# Design review of a minibinder against a tripartite tricarboxylate transporter substrate binding protein

The target was a tripartite tricarboxylate transporter substrate binding protein from Betaproteobacteria, possibly a single domain of it.

Target sequence: MAGLGAAPLRAQPAFPSRNLTLMVAAPAGTPSDSNARRIQPYLQKALGQPAIVENVAGAGGTLGAARVIQQPADGHTLFVASPTELVLSPLTIPAVRYTAEDFTMLCSFGRIPYVLVSRMGLQQATLADILALAGKGGTPLNIGNIGAGSLIHLLSLDFDRISGLKLNHVPYRGVAPMVQDVMSGQLDLCFTPLAGNTMALLEQGRMRTLAVSSIAKARLLPQVPSLASLDPRFARFDYDVWGGLFLRRETPEPVQARLHAWWNETARDPEFLNWMRSTGGDPVPVPPLAETRAFYTSEVARYRALLKAFPEALRG

Starting binder sequence: MNKFQRRKMEQWYEEELADIRKFYEQVKEENKGDNSEKVLGWLKEIREIRENFLKKYLELLKQ

Folding the sequences together gives this model.
């Protein structure tokens, strides 16, 4: 009878041992969803297990985050996430019982600016023309966001506060339907992340590009000026966003290290890198995991401070 | 205050509540135990908050 000695000691369960899930807390067609779907074949090939994209939208991404928390902390569920669901929504929705610290960052897709766009039929053709509307009465312009407490909502509130325009804030379930309403002429303004298919939509000429939200030039739109450069009232208006892959914090270190090594190879794949860069990401150089974690800790603090500046975001 | 904003706000809350209900049923069906019961409790509270806000918002629009 071969093999009937003492059972081998296993330090931990095998990884991977079942299907992988890329959890997205946003609807299909959003930047997180696009990233997840591009990542999926690389993850599946590298690990030799099917990888499934699952969308769980709602409550500012907290439903998707709750879904992740319910899964084993064993590396088979990867959360494709942004500061909204990780940091902002837990502070704006009193019922939420997780915090940003329940997750650990595996990688960042890079920083992405927002672009402020308007509908083509707006009589005010420039940012200066729009800003000149402040204090003159008339029908307030409509500005979109993707729900109370989202980063786009905070940007829109800050823009409104600085400009004095007294805008009507209009919620959407995601970036795609919001941008569609700008293109159809139903919505006047929005900040949209310069990510996913946004460049292709801008090239259609169905929206005016007014400014970028970051002080630094946007790599994909280097000719578009920052709000800060266009008007001194916006001198400190400097916003960007990142997406990333996350795990439950309790995930074993060897699993985190294996997935980080996989990301390091994938981010350098020429076809993947070209796609990431053409859709707003900038995933290289890939820092060591310890630096990635320190970045996340710093960003959590930064977004918490930002939310304190906009109590209006807590009313929804 | 305009009809467009009102319509979008109503649609947003209706879709939000539908997503919460759908996820509640999934959690109830798929997962049992302490974590599932805590998540179901969270979902119930979020639903109530969203419903109350929508009700208050609609009353303000009548004024």
């Amino acid at each position: 009878m071969a093999g009937l000695g003492a059972a081998p000691l296993r330090a931990q369960p095998a990884f991977p041992s079942r299907n992988l899930t890329l959890m997205v807390a946003a609807p299909a067609g959003t930047p997180s969803d696009s990233n997840a779907r591009r990542i999926q074949p690389y993850l599946q090939k590298a690990l030799g297990q099917p990888a499934i994209v699952e969308n769980v939208a709602g409550a500012g991404g907290t439903l998707g985050a709750a879904r992740v928390i319910q899964q084993p902390a064993d590396g088979h569920t990867l959360f494709v996430a942004s500061p909204t669901e990780l940091v902002l929504s837990p502070l704006t929705i009193p019922a939420v019982r997780y915090t940003a610290e329940d997750f650990t960052m595996l990688c960042s897709f890079g920083r992405i600016p927002y672009v402020l766009v308007s509908r083509m039929g707006l009589q005010q053709a420039t940012l200066a023309d729009i800003l000149a509307l402040a204090g003159k009465g008339g029908t307030p312009l409509n500005i979109g966001n993707i729900g109370a407490g989202s980063l786009i909502h905070l940007l829109s509130l800050d823009f409104d506060r600085i400009s004095g325009l007294k805008l009507n804030h209009v919620p959407y379930r995601g970036v795609a339907p919001m941008v569609q309403d700008v293109m159809s002429g139903q919505l006047d303004l929005c900040f949209t992340p310069l990510a996913g298919n946004t460049m292709a939509l801008l090239e259609q000429g169905r929206m005016r590009t007014l400014a970028v939200s970051s002080i630094a030039k946007a790599r994909l739109l280097p000719q578009v000026p920052s709000l800060a450069s266009l008007d001194p009232r916006f001198a400190r208006f400097d916003y960007d966003v990142w997406g990333g892959l996350f795990l439950r914090r309790e995930t074993p270190e060897p699993v985190q290290a294996r997935l980080h090594a996989w990301w390091n190879e994938t981010a350098r794949d020429p076809e993947f890198l070209n796609w990431m860069r053409s859709t707003g990401g900038d995933p290289v150089p890939v820092p060591p995991l310890a630096e990635t974690r320190a970045f996340y800790t710093s960003e959590v603090a930064r977004y918490r401070a930002l939310l304190k500046a906009f109590p209006e975001a807590l009313r929804g | 205050m305009n009809k467009f904003q009102r319509r979008k706000m109503e649609q947003w809350y209706e879709e939000e509540l539908a997503d919460i209900r759908k996820f509640y049923e999934q959690v109830k069906e798929e997962n049992k135990g302490d974590n599932s019961e805590k998540v179901l409790g969270w979902l119930k509270e979020i639903r109530e908050i969203r419903e109350n806000f929508l009700k208050k918002y609609l009353e303000l629009l009548k004024q």

All structures and binding outcomes described here were computed, and none was measured.

1. With E16Q+F23W, the starting design was predicted to remain the better binder. Binder Glu16 had hydrogen-bonded to the backbone of target Ala59 and paired with Arg173, while binder Phe23 lay against target Val56, Leu63 and Arg67. The variant could not be placed reliably. Crowding by the larger indole or loss of the charge may have contributed.

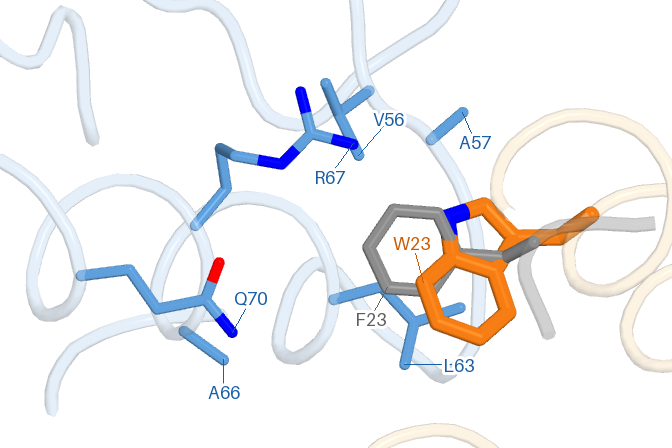
F23W near target Val56, Leu63 and Arg67, with the old side chain gray, the new one orange and target residues blue. Only one of the repeated predictions is pictured each time, with dashes for its possible hydrogen bonds; a bond that most other predictions lack is treated as absent in the text.

2. Predicted affinity following R7P+D19N fell sharply relative to the current lead, still the starting design. Binder Arg7 had only grazed target Gln186, whereas binder Asp19 formed a salt bridge with target Arg173. No dependable pose emerged. Proline, lacking a backbone NH, plausibly disrupted the first helix, although its effect was not isolated.

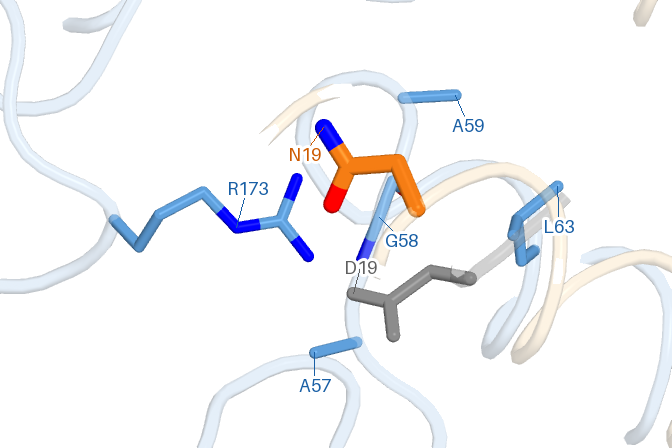
D19N overlaid on the earlier pose, near target Ala57, Gly58 and Arg173.

3. With V39I+L43F, the modelled complex seemed about as tightly bound as the current lead. Binder Ile39 kept target Gln70 but lost Ala66, which binder Phe43 picked up. Nearby contacts also rearranged, suggesting that the larger side chains redistributed packing without improving it. Neither was kept.

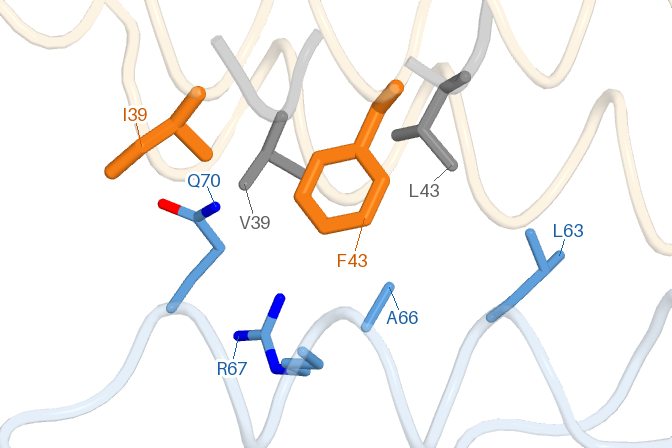
V39I+L43F near target Ala66 and Gln70, with the old binder overlaid on the new pose.

4. Here N2Q+Q5Y lowered predicted binding and was dropped. Binder Gln2 lost the hydrogen bond that Asn2 had made to target Asn142. Binder Tyr5 rested against target His169 and Val170 but lacked glutamine's hydrogen bond to the His169 backbone. Ring packing apparently did not repay the lost polar contacts along these target strands.

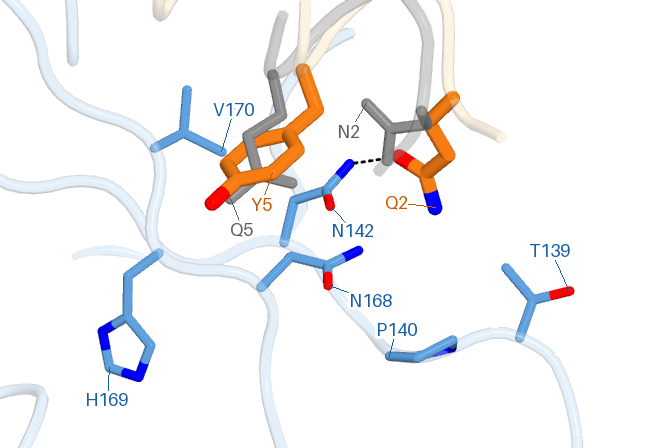
N2Q+Q5Y beside target Asn142, Asn168, His169 and Val170.

5. Swapping in Y13F+I49V gave a design expected to bind much like the current lead, which stayed. Binder Tyr13 had merely brushed target Gly316, so its hydroxyl probably mattered little. Shortening binder Ile49 loosened its contact with target Pro94, at no evident net cost.

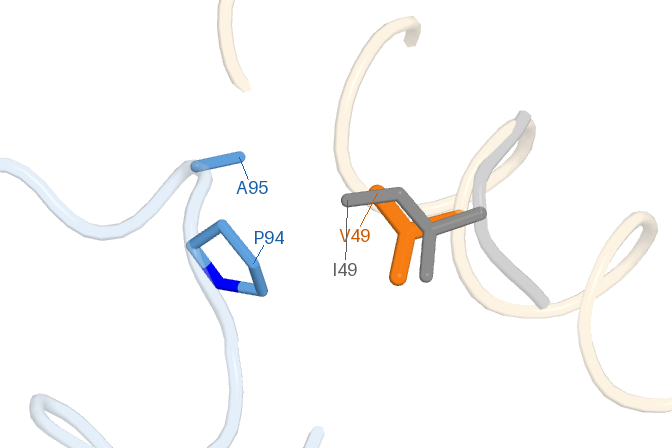
I49V beside target Pro94 and Ala95.

6. The D19V+E30T variant showed essentially unchanged predicted binding and was not retained. It removed two salt bridges, from binder Asp19 to target Arg173 and from binder Glu30 to target Arg67. Either these contributed little, or new contacts compensated, including a hydrogen bond from binder Asn35 to the target Ile69 backbone.

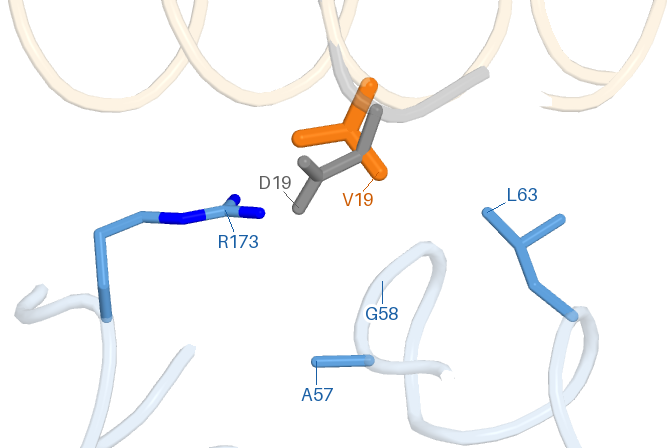
D19V near target Ala57, Gly58, Leu63 and Arg173.

7. N2H+R50K was predicted to roughly match the current lead and was set aside. Binder Lys50, long and positive like arginine, preserved the hydrogen bond to the target Gly316 backbone. Binder His2 gave up the bond to target Asn142, which suggested that this contact was dispensable.

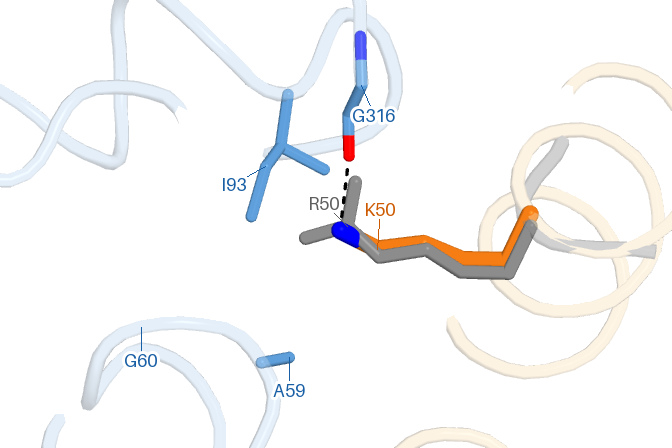
R50K near target Ile93 and Gly316.

8. Computed affinity following K8W+R50P dropped far below that of the current lead. Binder Lys8 had laid its chain across target Val170 and Tyr172 and paired its charge with Asp181. Tryptophan could not supply that charge, while proline removed the binder side chain that reached target Gly316 and probably distorted the second helix. Without a trustworthy pose, the cause remained uncertain.

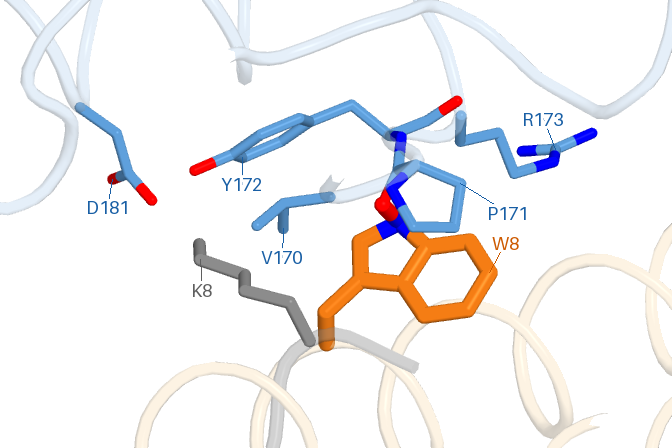
K8W beside target Val170, Tyr172 and Asp181.

9. With E16H+V27F, the modelled complex seemed much more tightly bound, and this variant became the current lead. Binder His16 kept the hydrogen bond to the target Ala59 backbone but lost the Arg173 salt bridge. Binder Phe27 offered target Gln70 a broader surface than valine had. The pose shifted, bringing binder Asp19 against target Ala57 and Gly58, and binder Trp42 against target Gln70. Neither replacement could take sole credit from this comparison.

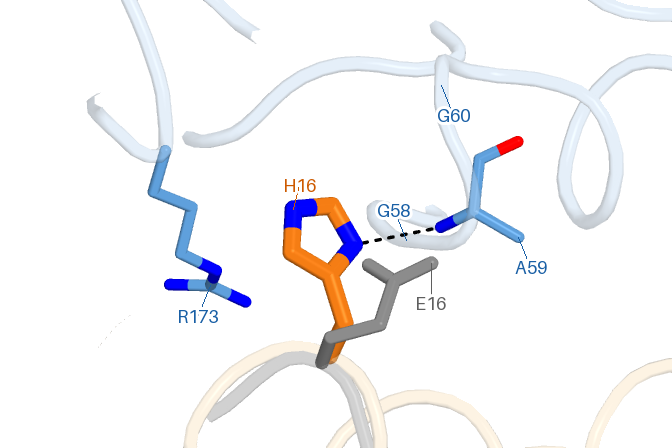
E16H near target Gly58, Ala59 and Arg173.

10. Here H16E+E48Q raised predicted binding, and both replacements were carried forward. The restored binder Glu16 regained its salt bridge with target Arg173, which also gained a bridge from binder Glu15 and packing from binder Trp12. Binder Gln48 surrendered a salt bridge with target Arg97. Fuller engagement of Arg173 may have outweighed that loss, and the reversion suggested that the previous gain had not required histidine.

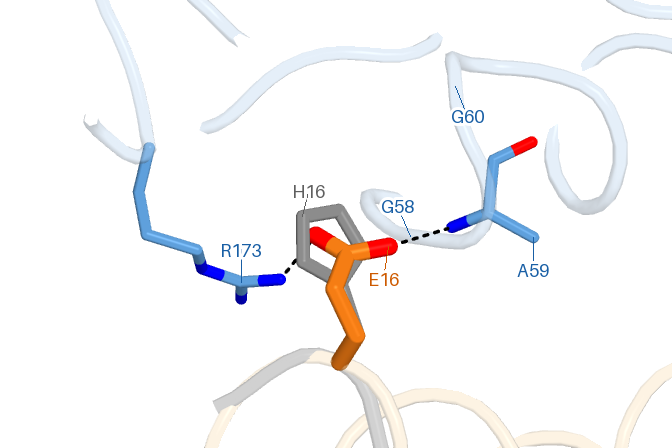
H16E near target Gly58, Ala59 and Arg173.

11. Swapping in F4K+E16Q left a far weaker predicted binder than the current lead, with no reliable placement. Binder Phe4 had covered target Val170 and Gln186, a patch probably less suited to a charged, flexible lysine. Binder Gln16 could not form the salt bridge to target Arg173. E16Q had now appeared in two declines, though never alone.

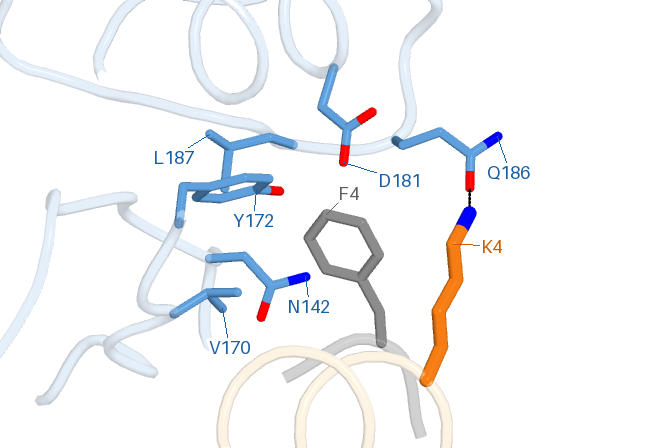
F4K near target Asn142, Val170 and Gln186.

12. The W12F+N52I variant showed improved predicted binding and became the current lead. Binder Phe12 retained the packing against target Gly147, Pro171, Tyr172 and Arg173, without tryptophan's hydrogen bond to the Tyr172 backbone. Binder Ile52 settled onto target Ala95, where asparagine had only skimmed Ile93 and Pro94. Added nonpolar contact with that loop may have helped, but the replacements were not tested separately.

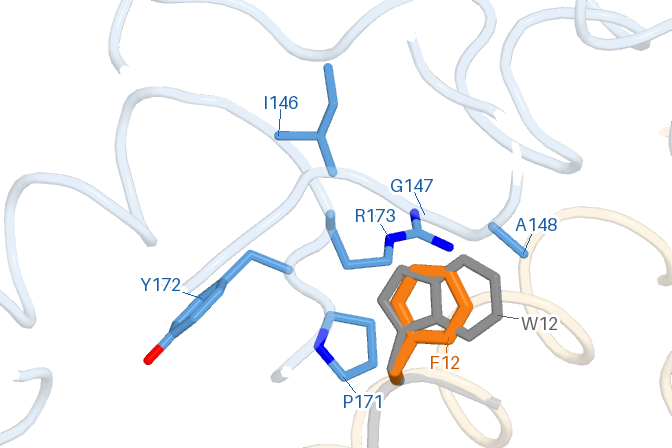
W12F among target Gly147, Pro171, Tyr172 and Arg173.

13. Against Q5N+F53Y, the current lead was predicted to remain by far the better binder. Binder Gln5 had reached the target His169 backbone, perhaps too far for asparagine. Binder Phe53 had sat against target Ala59 and Ile93, nonpolar neighbours that might accommodate a hydroxyl poorly. Both explanations were tentative because the variant's pose was unresolved.

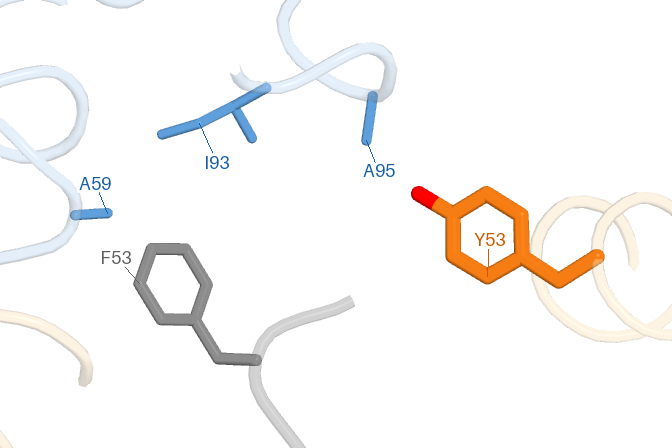
F53Y overlaid on the earlier pose, near target Ala59, Ile93 and Ala95.

14. Expected affinity following Y13N+I20V decreased steeply from the current lead, and no convincing complex was obtained. Binder Tyr13 and Ile20 had made only glancing contact with target Gly316 and Leu63, respectively, so the contacts did not explain the result. The smaller side chains may have supported the binder's own fold less well.

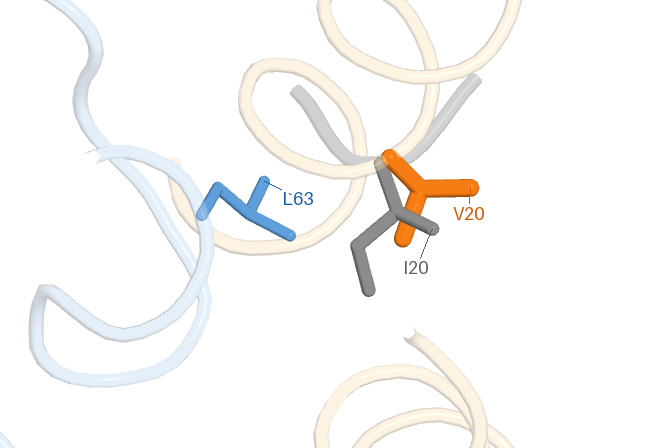
I20V overlaid on the earlier pose, beside target Leu63.

15. With K8F+F53I, the modelled complex seemed more loosely bound than the current lead. Binder Phe8 still covered target Val170 and Tyr172 but could not pair with Asp181. Binder Ile53 no longer held target Ala59 and Ile93, presumably lacking the ring's reach. Either loss could have accounted for the decline.

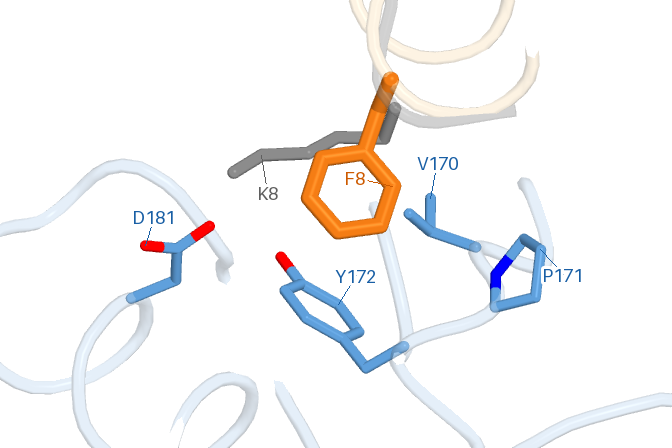
K8F beside target Val170, Tyr172 and Asp181.

16. Here D19E+E30Y greatly lowered predicted binding, and the current lead stood. Binder Asp19 had fitted against target Ala57 and Gly58 while pairing with Arg173, and binder Glu30 had paired with target Arg67. No credible pose was found. Since smaller residues had been tolerated at both positions in variant 6, added bulk seemed a likelier cause than lost charge, although that comparison preceded the pose shift.

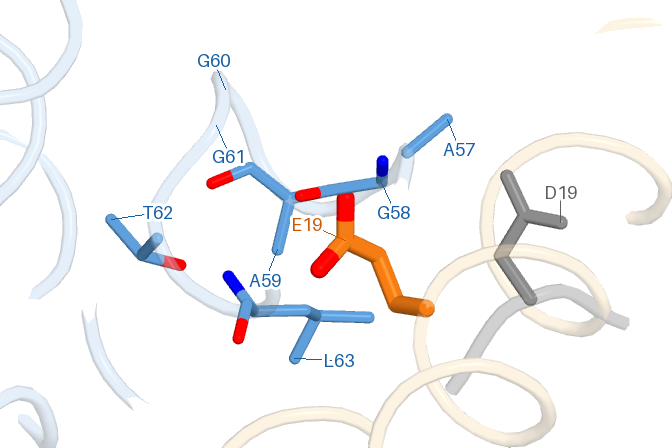
D19E overlaid on the earlier pose, near target Ala57, Gly58 and Leu63.

The best design was variant 12, which carried W12F+V27F+E48Q+N52I relative to the start and was predicted to bind far better, with a confidently modelled interface.

Final binder sequence: MNKFQRRKMEQFYEEELADIRKFYEQFKEENKGDNSEKVLGWLKEIRQIREIFLKKYLELLKQ

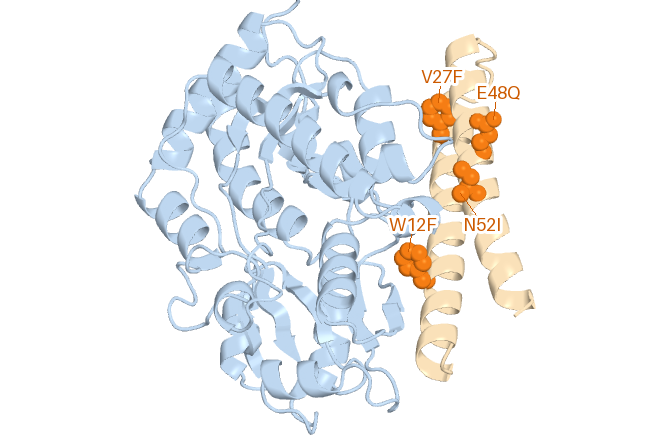
The final complex, with the target pale blue, the binder pale orange and the side chains of W12F+V27F+E48Q+N52I as orange spheres.

Along the binder's first helix, the predictions favored aromatic rings at positions 4 and 12 over target Val170 and Pro171, a glutamine at 5 reaching the target His169 backbone, and a lysine at 8 pairing with target Asp181. Acidic binder residues at 15, 16 and 19 surrounded target Arg173, although not every salt bridge was essential. Phenylalanines at binder positions 23 and 27 suited the target helix bearing Leu63, Arg67 and Gln70.

On the second helix, the favored design placed Trp42 against that same target helix, and nonpolar Ile49, Ile52 and Phe53 against the target loop from Ile93 to Val96.

The predictions disfavored variants with helical prolines, lysine at 4, tyrosine or asparagine at 5, aromatics at 8, glutamine at 16, tryptophan at 23, smaller residues at 13 and 20, larger ones at 19 and 30, or tyrosine or isoleucine at 53. Each of these cautions came from paired replacements, so none was established for a single binder position.